Designing a minibinder against a bacterial GIY-YIG domain-containing protein

A phenylalanine, met by both of the binder's contacting helices, is the landmark of this site on the target, a bacterial GIY-YIG domain-containing protein. Around it, other aromatic rings mix with positively charged lysines and arginines.

Target sequence: MSWKLYIIETKAGKLYTGITTNLTRRLQEHKNKKKGARFFYFSEPQSVVYVEDHISRSSASKREYEIKKMSRTEKMMLIKK

Starting binder, 75 residues: NLLREIDKVIILLKIMDKLGKDDEESQDMTDDLIQEFWDIAMDPEDSDEVKARKLRKLRRRAKRVLRIILRKAAQ

A model of the two together, with the target as the first chain:
């Protein structure tokens, strides 16, 4: 099973980090606004700004944890490379 | 009542984001909470009740972080 780690930038400029086996499906889930609460106010996706390929969930999860601990500045440095 | 818990967390995070916008540490703490909010909301396996419980816990933690942000802003 192939895993991807990704970072989404929202229209408000916030960065969301996640992992998935199907990036296309996961992006559609992020765009879903069915609930009446503005529960995706910070998550209205604008673009995928970073992707890493991982061969296992364990590898992707370890990387996800590392990236989530990064400051915004550190994440931007990662994205720019 | 998942929607009510969502609204409560969103309001709190918006306040924190605005109050901490000029302080990098405050922004990072708020961004961590926003990331967790999205993780809870987007979990495909959790029921609405489980999500609501997790959001109540997140809100308590967010209130503690808000106190830190307020002290920094008052200094």
């Amino acid at each position: 099973m192939s895993w991807k780690l990704y970072i989404i930038e929202t229209k408000a400029g916030k960065l969301y980090t996640g992992i998935t086996t199907n990036l296309t499906r996961r992006l559609q889930e992020h765009k879903n606004k069915k609930k009446g609460a503005r529960f995706f106010y910070f998550s209205e996706p604008q673009s995928v700004v970073y992707v890493e390929d991982h061969i296992s969930r364990s590898s992707a999860s370890k990387r996800e944890y590392e990236i989530k601990k990064m400051s915004r500045t550190e994440k931007m440095m990662l994205i720019k490379k | 009542n998942l929607l009510r818990e969502i609204d409560k967390v969103i309001i709190l995070l918006k306040i924190m984001d605005k109050l901490g916008k000029d302080d990098e540490e405050s922004q990072d703490m708020t961004d961590d909470l926003i990331q967790e909010f999205w993780d809870i909301a987007m979990d495909p396996e959790d029921s609405d009740e489980v999500k609501a419980r997790k959001l109540r816990k997140l809100r308590r933690r967010a209130k503690r972080v808000l106190r830190i942000i307020l002290r920094k802003a008052a200094q």

Every structure here, and every verdict on whether binding rises, falls or holds, comes from computation rather than measurement. Each round makes one or more replacements in the baseline, meaning the best design so far.

Round 1. Problem: What happens with phenylalanine in place of both Ile6 and Asp31 of the binder? Solution: The design ranks far lower, and the baseline stays. Originally, Ile6 on helix 1 rests against target Phe39, and Asp31 on helix 2 forms a salt bridge with target Lys14. Phenylalanine cannot supply that charge, but the variant has no reliable modelled position, and neither replacement can be singled out.

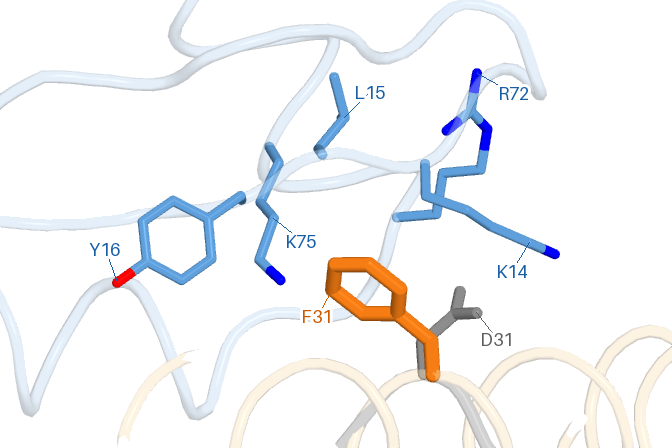
Phenylalanine (orange) in place of binder Asp31 (gray), with target Lys14, Tyr16 and Arg72 in blue. Here and below, any dashes link polar atoms that lie close in one sampled model; the discussion ignores those that don't recur across predictions.

Round 2. Problem: How does the binder fare with aspartate in place of Met42? Solution: It is predicted to bind more weakly, so methionine stays. From helix 2, Met42 lies against target Arg26, Glu29, His30 and Phe40, and its backbone hydrogen-bonds to Arg26. Aspartate only grazes Arg26 and His30, and is probably too short and polar to cover this surface.

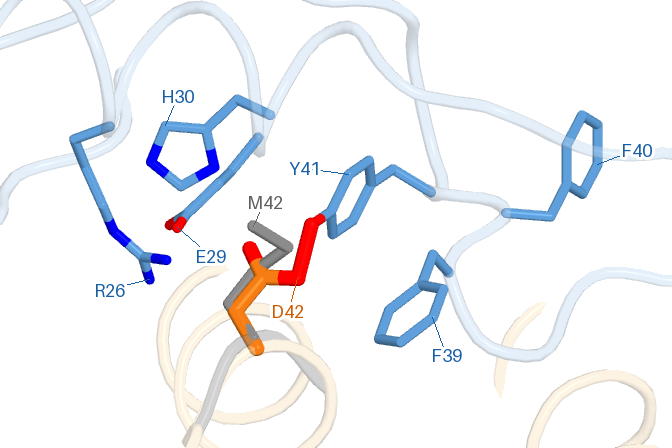
Aspartate in place of binder Met42, with target Arg26, Glu29 and His30.

Round 3. Problem: What follows from alanine in place of binder Asp7? Solution: Predicted affinity is about the same, and the baseline is retained. Asp7, on helix 1, merely brushes target Arg38, and alanine makes no lasting contact. Binder Ile10 also loses its contact with Arg38, apparently at little cost.

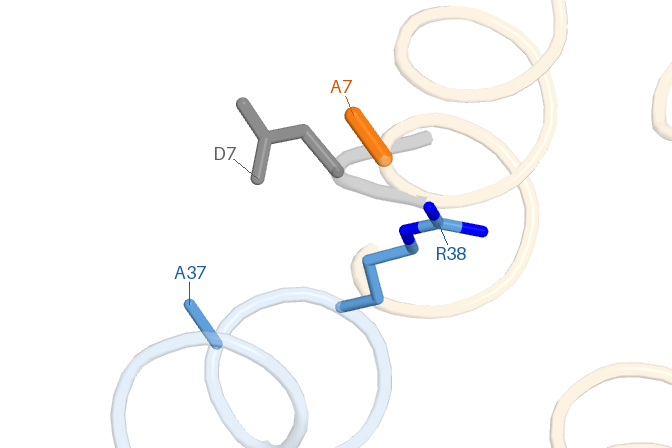
Alanine in place of binder Asp7, with target Ala37 and Arg38.

Round 4. Problem: What if the binder has tryptophan in place of Asp17 and isoleucine in place of Ala41? Solution: The pair is expected to reduce affinity greatly and is dropped. In the baseline, Asp17 on helix 1 forms a salt bridge with target Lys14, while Ala41 on helix 2 touches target Phe39. Lost charge or added bulk could be responsible, but the new complex is too uncertain to say.

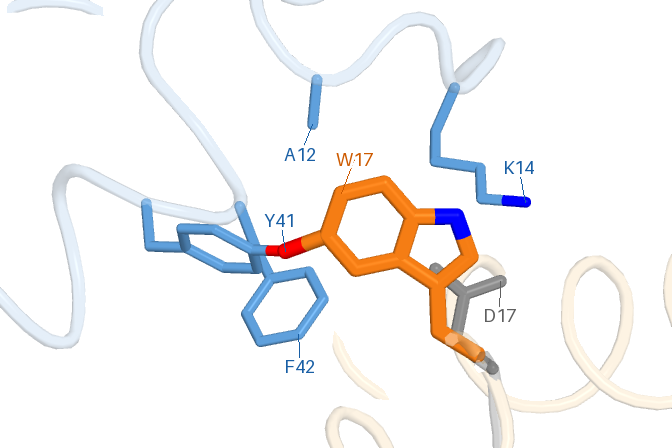
Tryptophan in place of binder Asp17, with target Lys14, Tyr41 and Phe42.

Round 5. Problem: What does alanine in place of binder Asp28 do? Solution: The variant ranks lower and is set aside. Asp28, on helix 2, sits against target Ser71 and hydrogen-bonds to the backbone of target Arg72. Alanine keeps neither interaction, and a new contact between binder Ile6 and target Arg38 does not appear to compensate.

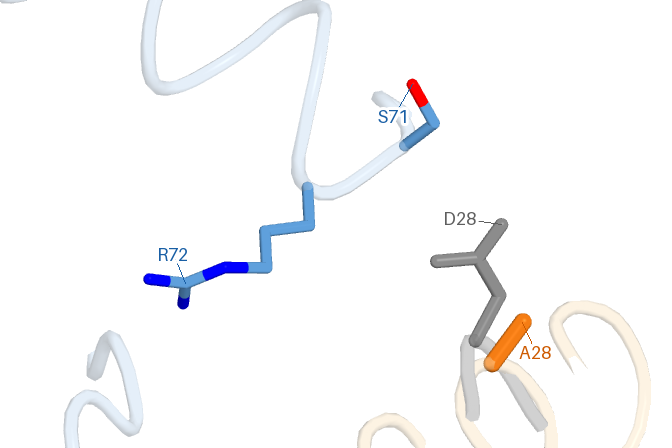
Alanine in place of binder Asp28, with target Ser71 and Arg72.

Round 6. Problem: How does the binder respond to glutamate in place of Leu3 and arginine in place of Ile34? Solution: It is predicted to bind far more weakly, and neither is kept. Leu3, on helix 1, has no consistent target contact, whereas Ile34, on helix 2, nestles against target Lys14 and Phe42. Arginine might repel that lysine, but with paired replacements and no dependable model of the complex, the cause remains open.

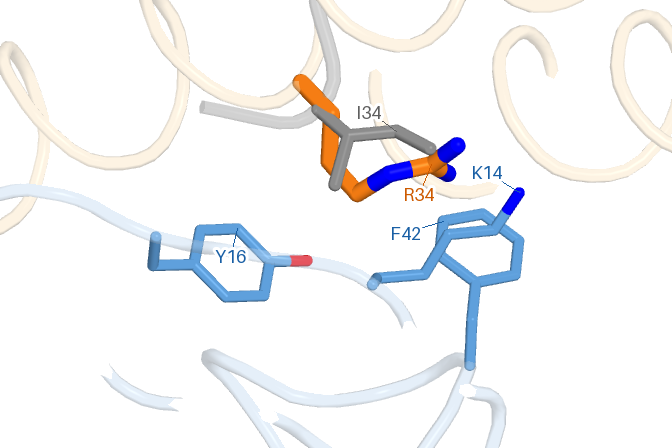
Arginine in place of binder Ile34, with target Lys14, Tyr16 and Phe42.

Round 7. Problem: What is the effect of tyrosine in place of binder Ile10? Solution: It is expected to reduce affinity, so the baseline stands. Ile10, on helix 1, touches target Arg38. Tyrosine instead meets target Tyr41 and Phe42 and hydrogen-bonds to the Tyr41 backbone, while binder Glu24 gains a hydrogen bond to target Thr73. However, binder Lys14 loses contact with those aromatic residues, and binder Met42 loses its backbone bond to target Arg26. The large ring may gain its contacts by displacing others.

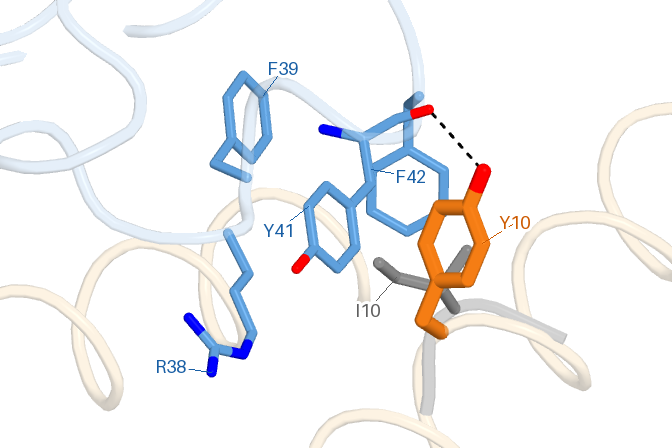
Tyrosine in place of binder Ile10, with target Arg38, Tyr41 and Phe42.

Round 8. Problem: What comes of tryptophan in place of binder Asp31? Solution: This design ranks far lower and is discarded. Tryptophan cannot form the salt bridge to target Lys14, and the binder can no longer be placed with confidence. This lone replacement suggests that position 31 needs negative charge, small size or both, which also fits round 1.

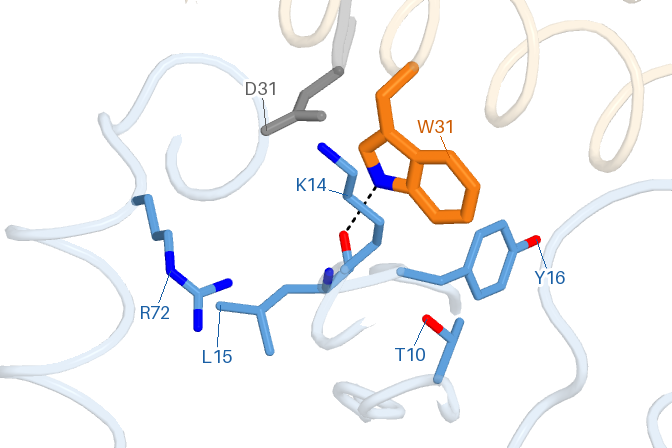
Tryptophan in place of binder Asp31, with target Lys14, Leu15 and Tyr16.

Round 9. Problem: What if the binder carries arginine in place of Ile34 and tryptophan in place of Phe37? Solution: Weaker binding is predicted, and both are dropped. Arginine gives up isoleucine's contact with target Phe42, hydrogen-bonds to target Tyr41 and brings positive charge beside target Lys14, whose salt bridge with binder Asp31 disappears. Further along helix 2, tryptophan loses the contact Phe37 makes with target Phe39. Either replacement could outweigh the gains, which include a hydrogen bond from binder Glu24 to target Thr73.

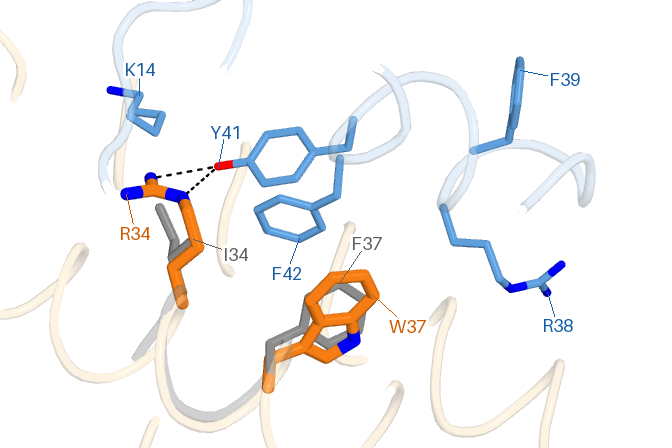
Arginine in place of binder Ile34 and tryptophan in place of Phe37, with target Lys14, Phe39, Tyr41 and Phe42.

Round 10. Problem: How does leucine in place of binder Asp28 fare? Solution: It ranks lower, so aspartate remains. Leucine only skims target Lys69, Met70 and Ser71, and its side chain cannot hydrogen-bond to the target Arg72 backbone. Elsewhere, binder Ile6 reaches target Arg38 and binder Lys14 hydrogen-bonds to target Tyr41. Together with round 5, this points to the value of aspartate's polar contact.

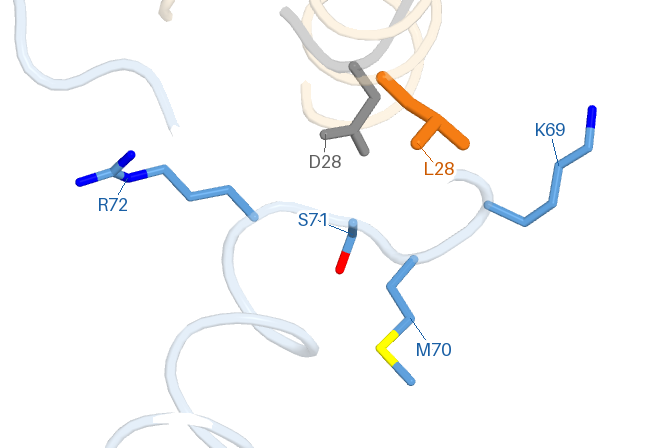
Leucine in place of binder Asp28, with target Lys69, Met70, Ser71 and Arg72.

Round 11. Problem: What happens to the binder with leucine in place of Lys14 and histidine in place of Asp32? Solution: It is predicted to bind more tightly and becomes the baseline. On helix 1, leucine keeps lysine's contacts with target Tyr41 and Phe42. On helix 2, Asp32 scarcely reaches target Lys68, whereas histidine hydrogen-bonds to the backbone of target Met70. A nonpolar partner may suit the aromatic rings, and the new bond may help, but their shares cannot be separated.

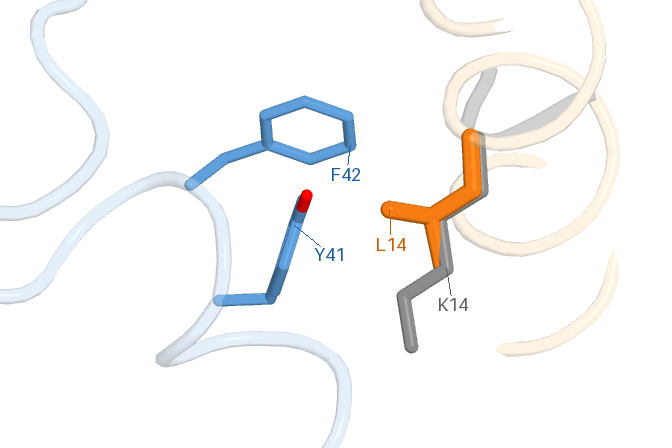
Leucine in place of binder Lys14, with target Tyr41 and Phe42.

Round 12. Problem: What follows from alanine in place of binder Ile10? Solution: The replacement is expected to enhance affinity and joins the baseline. Isoleucine by now touches target Arg38 and Phe39, and alanine keeps only Arg38. Hydrogen bonds appear from binder His32 to the backbone of target Lys68, and from binder Trp38 to that of target Phe42. A smaller side chain may let the helices settle better, consistent with tyrosine's result in round 7.

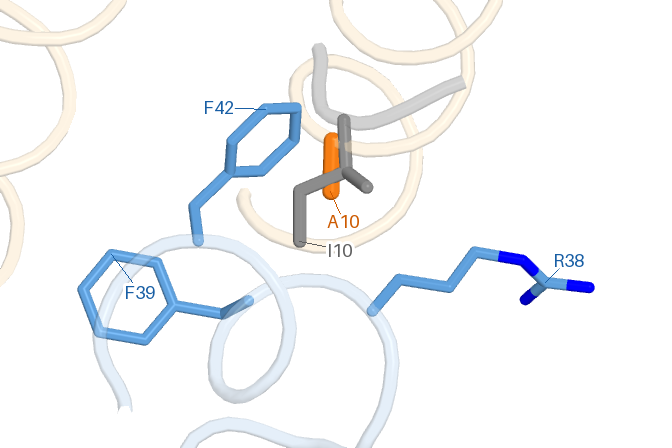
Alanine in place of binder Ile10, with target Arg38, Phe39 and Phe42.

Round 13. Problem: What does phenylalanine in place of binder Met42 do? Solution: The design ranks about level, and methionine is retained. Phenylalanine preserves the backbone bond to target Arg26 and the contacts with target His30 and Phe39, while trading packing against target Arg26 and Glu29 for Lys35. Hydrogen bonds from binder Trp38 to target Phe42 and binder Asp39 to target Tyr16 are lost. Either large nonpolar side chain seems to serve here.

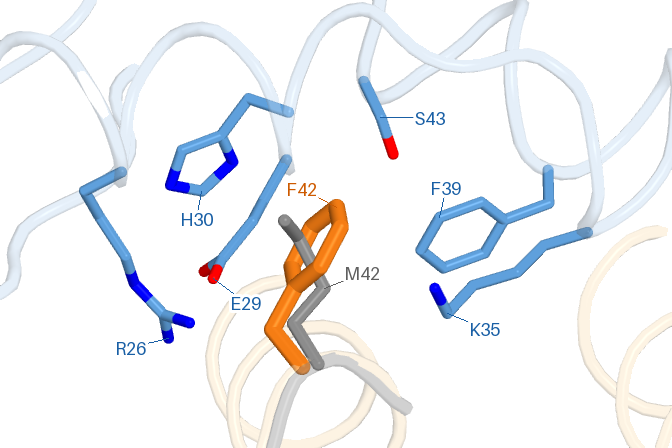
Phenylalanine in place of binder Met42, with target Arg26, His30, Lys35 and Phe39.

Round 14. Problem: What is the effect of glutamine in place of binder Asp39? Solution: Much weaker binding is predicted, so aspartate stays. Asp39, on helix 2, hydrogen-bonds to target Tyr16 and forms a salt bridge with target Lys68, despite lying near negatively charged target Glu64. Glutamine offers only a hydrogen bond to Lys68, and binder Trp38 loses its bond to target Phe42. Because round 13 sheds the Tyr16 and Phe42 bonds without evident cost, the missing charge is the likelier cause.

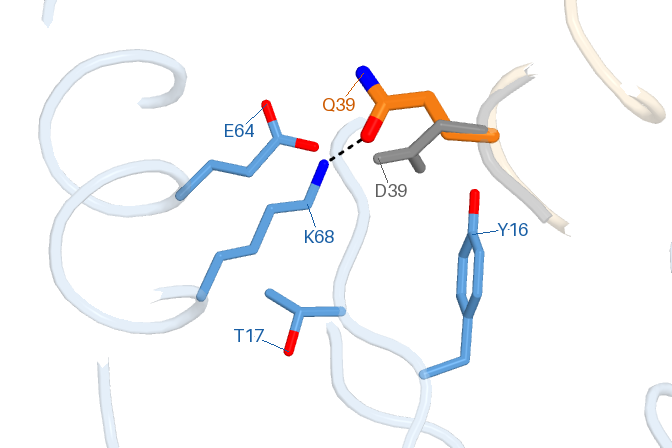
Glutamine in place of binder Asp39, with target Tyr16, Glu64 and Lys68.

Round 15. Problem: How does the binder fare with glutamine in place of Ile34 and asparagine in place of Trp38? Solution: It ranks far lower, and the baseline holds. From helix 2, Trp38 spans target Thr10, Lys14, Leu15, Tyr16, Phe39, Phe42 and Ser43; asparagine reaches only Tyr16. Glutamine keeps target Phe42 but loses target Lys14. The binder shifts, its Leu3 and Ile6 losing contacts as its Ala10 and Phe37 gain others. Losing the broad ring plausibly matters, though that replacement is not tested alone.

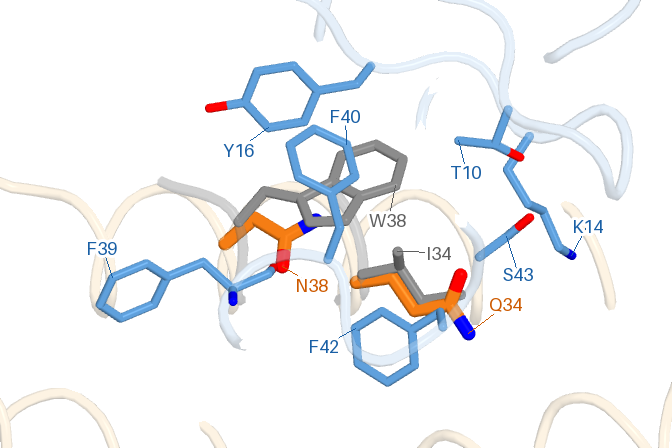
Asparagine in place of binder Trp38 and glutamine in place of Ile34, with target Lys14, Tyr16 and Phe42.

Round 16. Problem: What if the binder has asparagine in place of His32 and serine in place of Asp39? Solution: Together they are expected to reduce affinity sharply, and neither is kept. Asparagine loses histidine's bond to the backbone of target Lys68. Serine hydrogen-bonds to that lysine but lacks aspartate's salt bridge and its bond to target Tyr16. Binder Asp28 also releases target Ser71 and Arg72, and binder Trp38 loses its bond to target Phe42. The result echoes round 14, though both replacements may contribute.

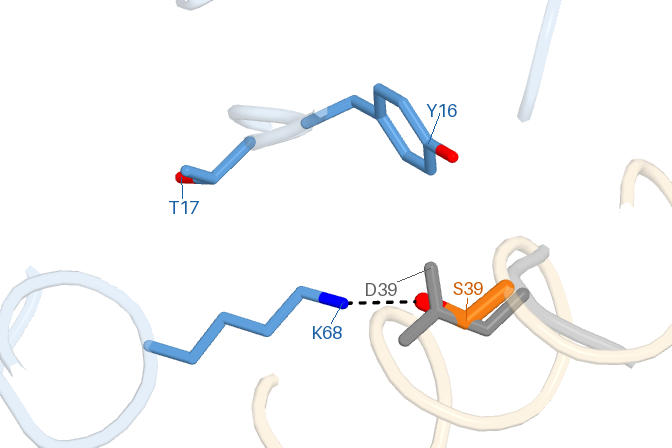
Serine in place of binder Asp39, with target Tyr16, Thr17 and Lys68.

The best design is the baseline from round 12, which ranks far higher than the start. It carries alanine in place of Ile10, leucine in place of Lys14 and histidine in place of Asp32.

Final sequence: NLLREIDKVAILLLIMDKLGKDDEESQDMTDHLIQEFWDIAMDPEDSDEVKARKLRKLRRRAKRVLRIILRKAAQ

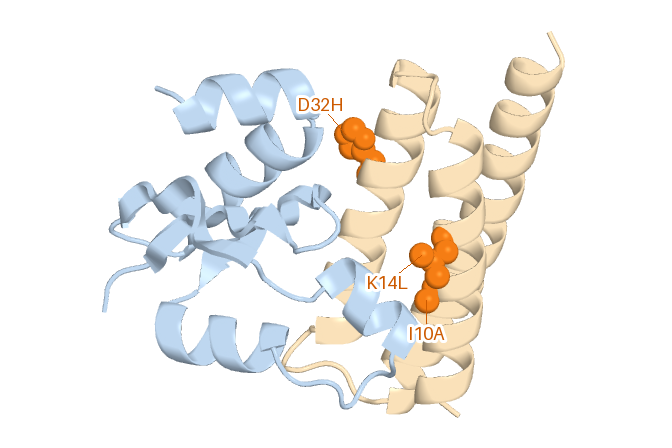
The final complex, with the target pale blue, the binder pale orange and the changed side chains as orange spheres.

The predictions favor a nonpolar core bordered by well-placed aspartates. Binder Trp38, Ile34, Phe37 and Leu14 cover the target's aromatic patch of Tyr16, Phe39, Tyr41 and Phe42. Around them, binder Asp39 pairs with target Lys68, Asp17 and Asp31 pair with target Lys14, and Asp28 bonds to the target Arg72 backbone. Single replacements support the aspartates at 28, 31 and 39, while evidence for Asp17 and the core comes from paired changes.

The predictions also favor a small residue at binder position 10, a large nonpolar one at 42, and leucine at 14 together with histidine at 32. They disfavor removing the charge from those aspartates, adding bulk at 10 or 31, placing aspartate at 42, and combinations that put charged or polar side chains into the core.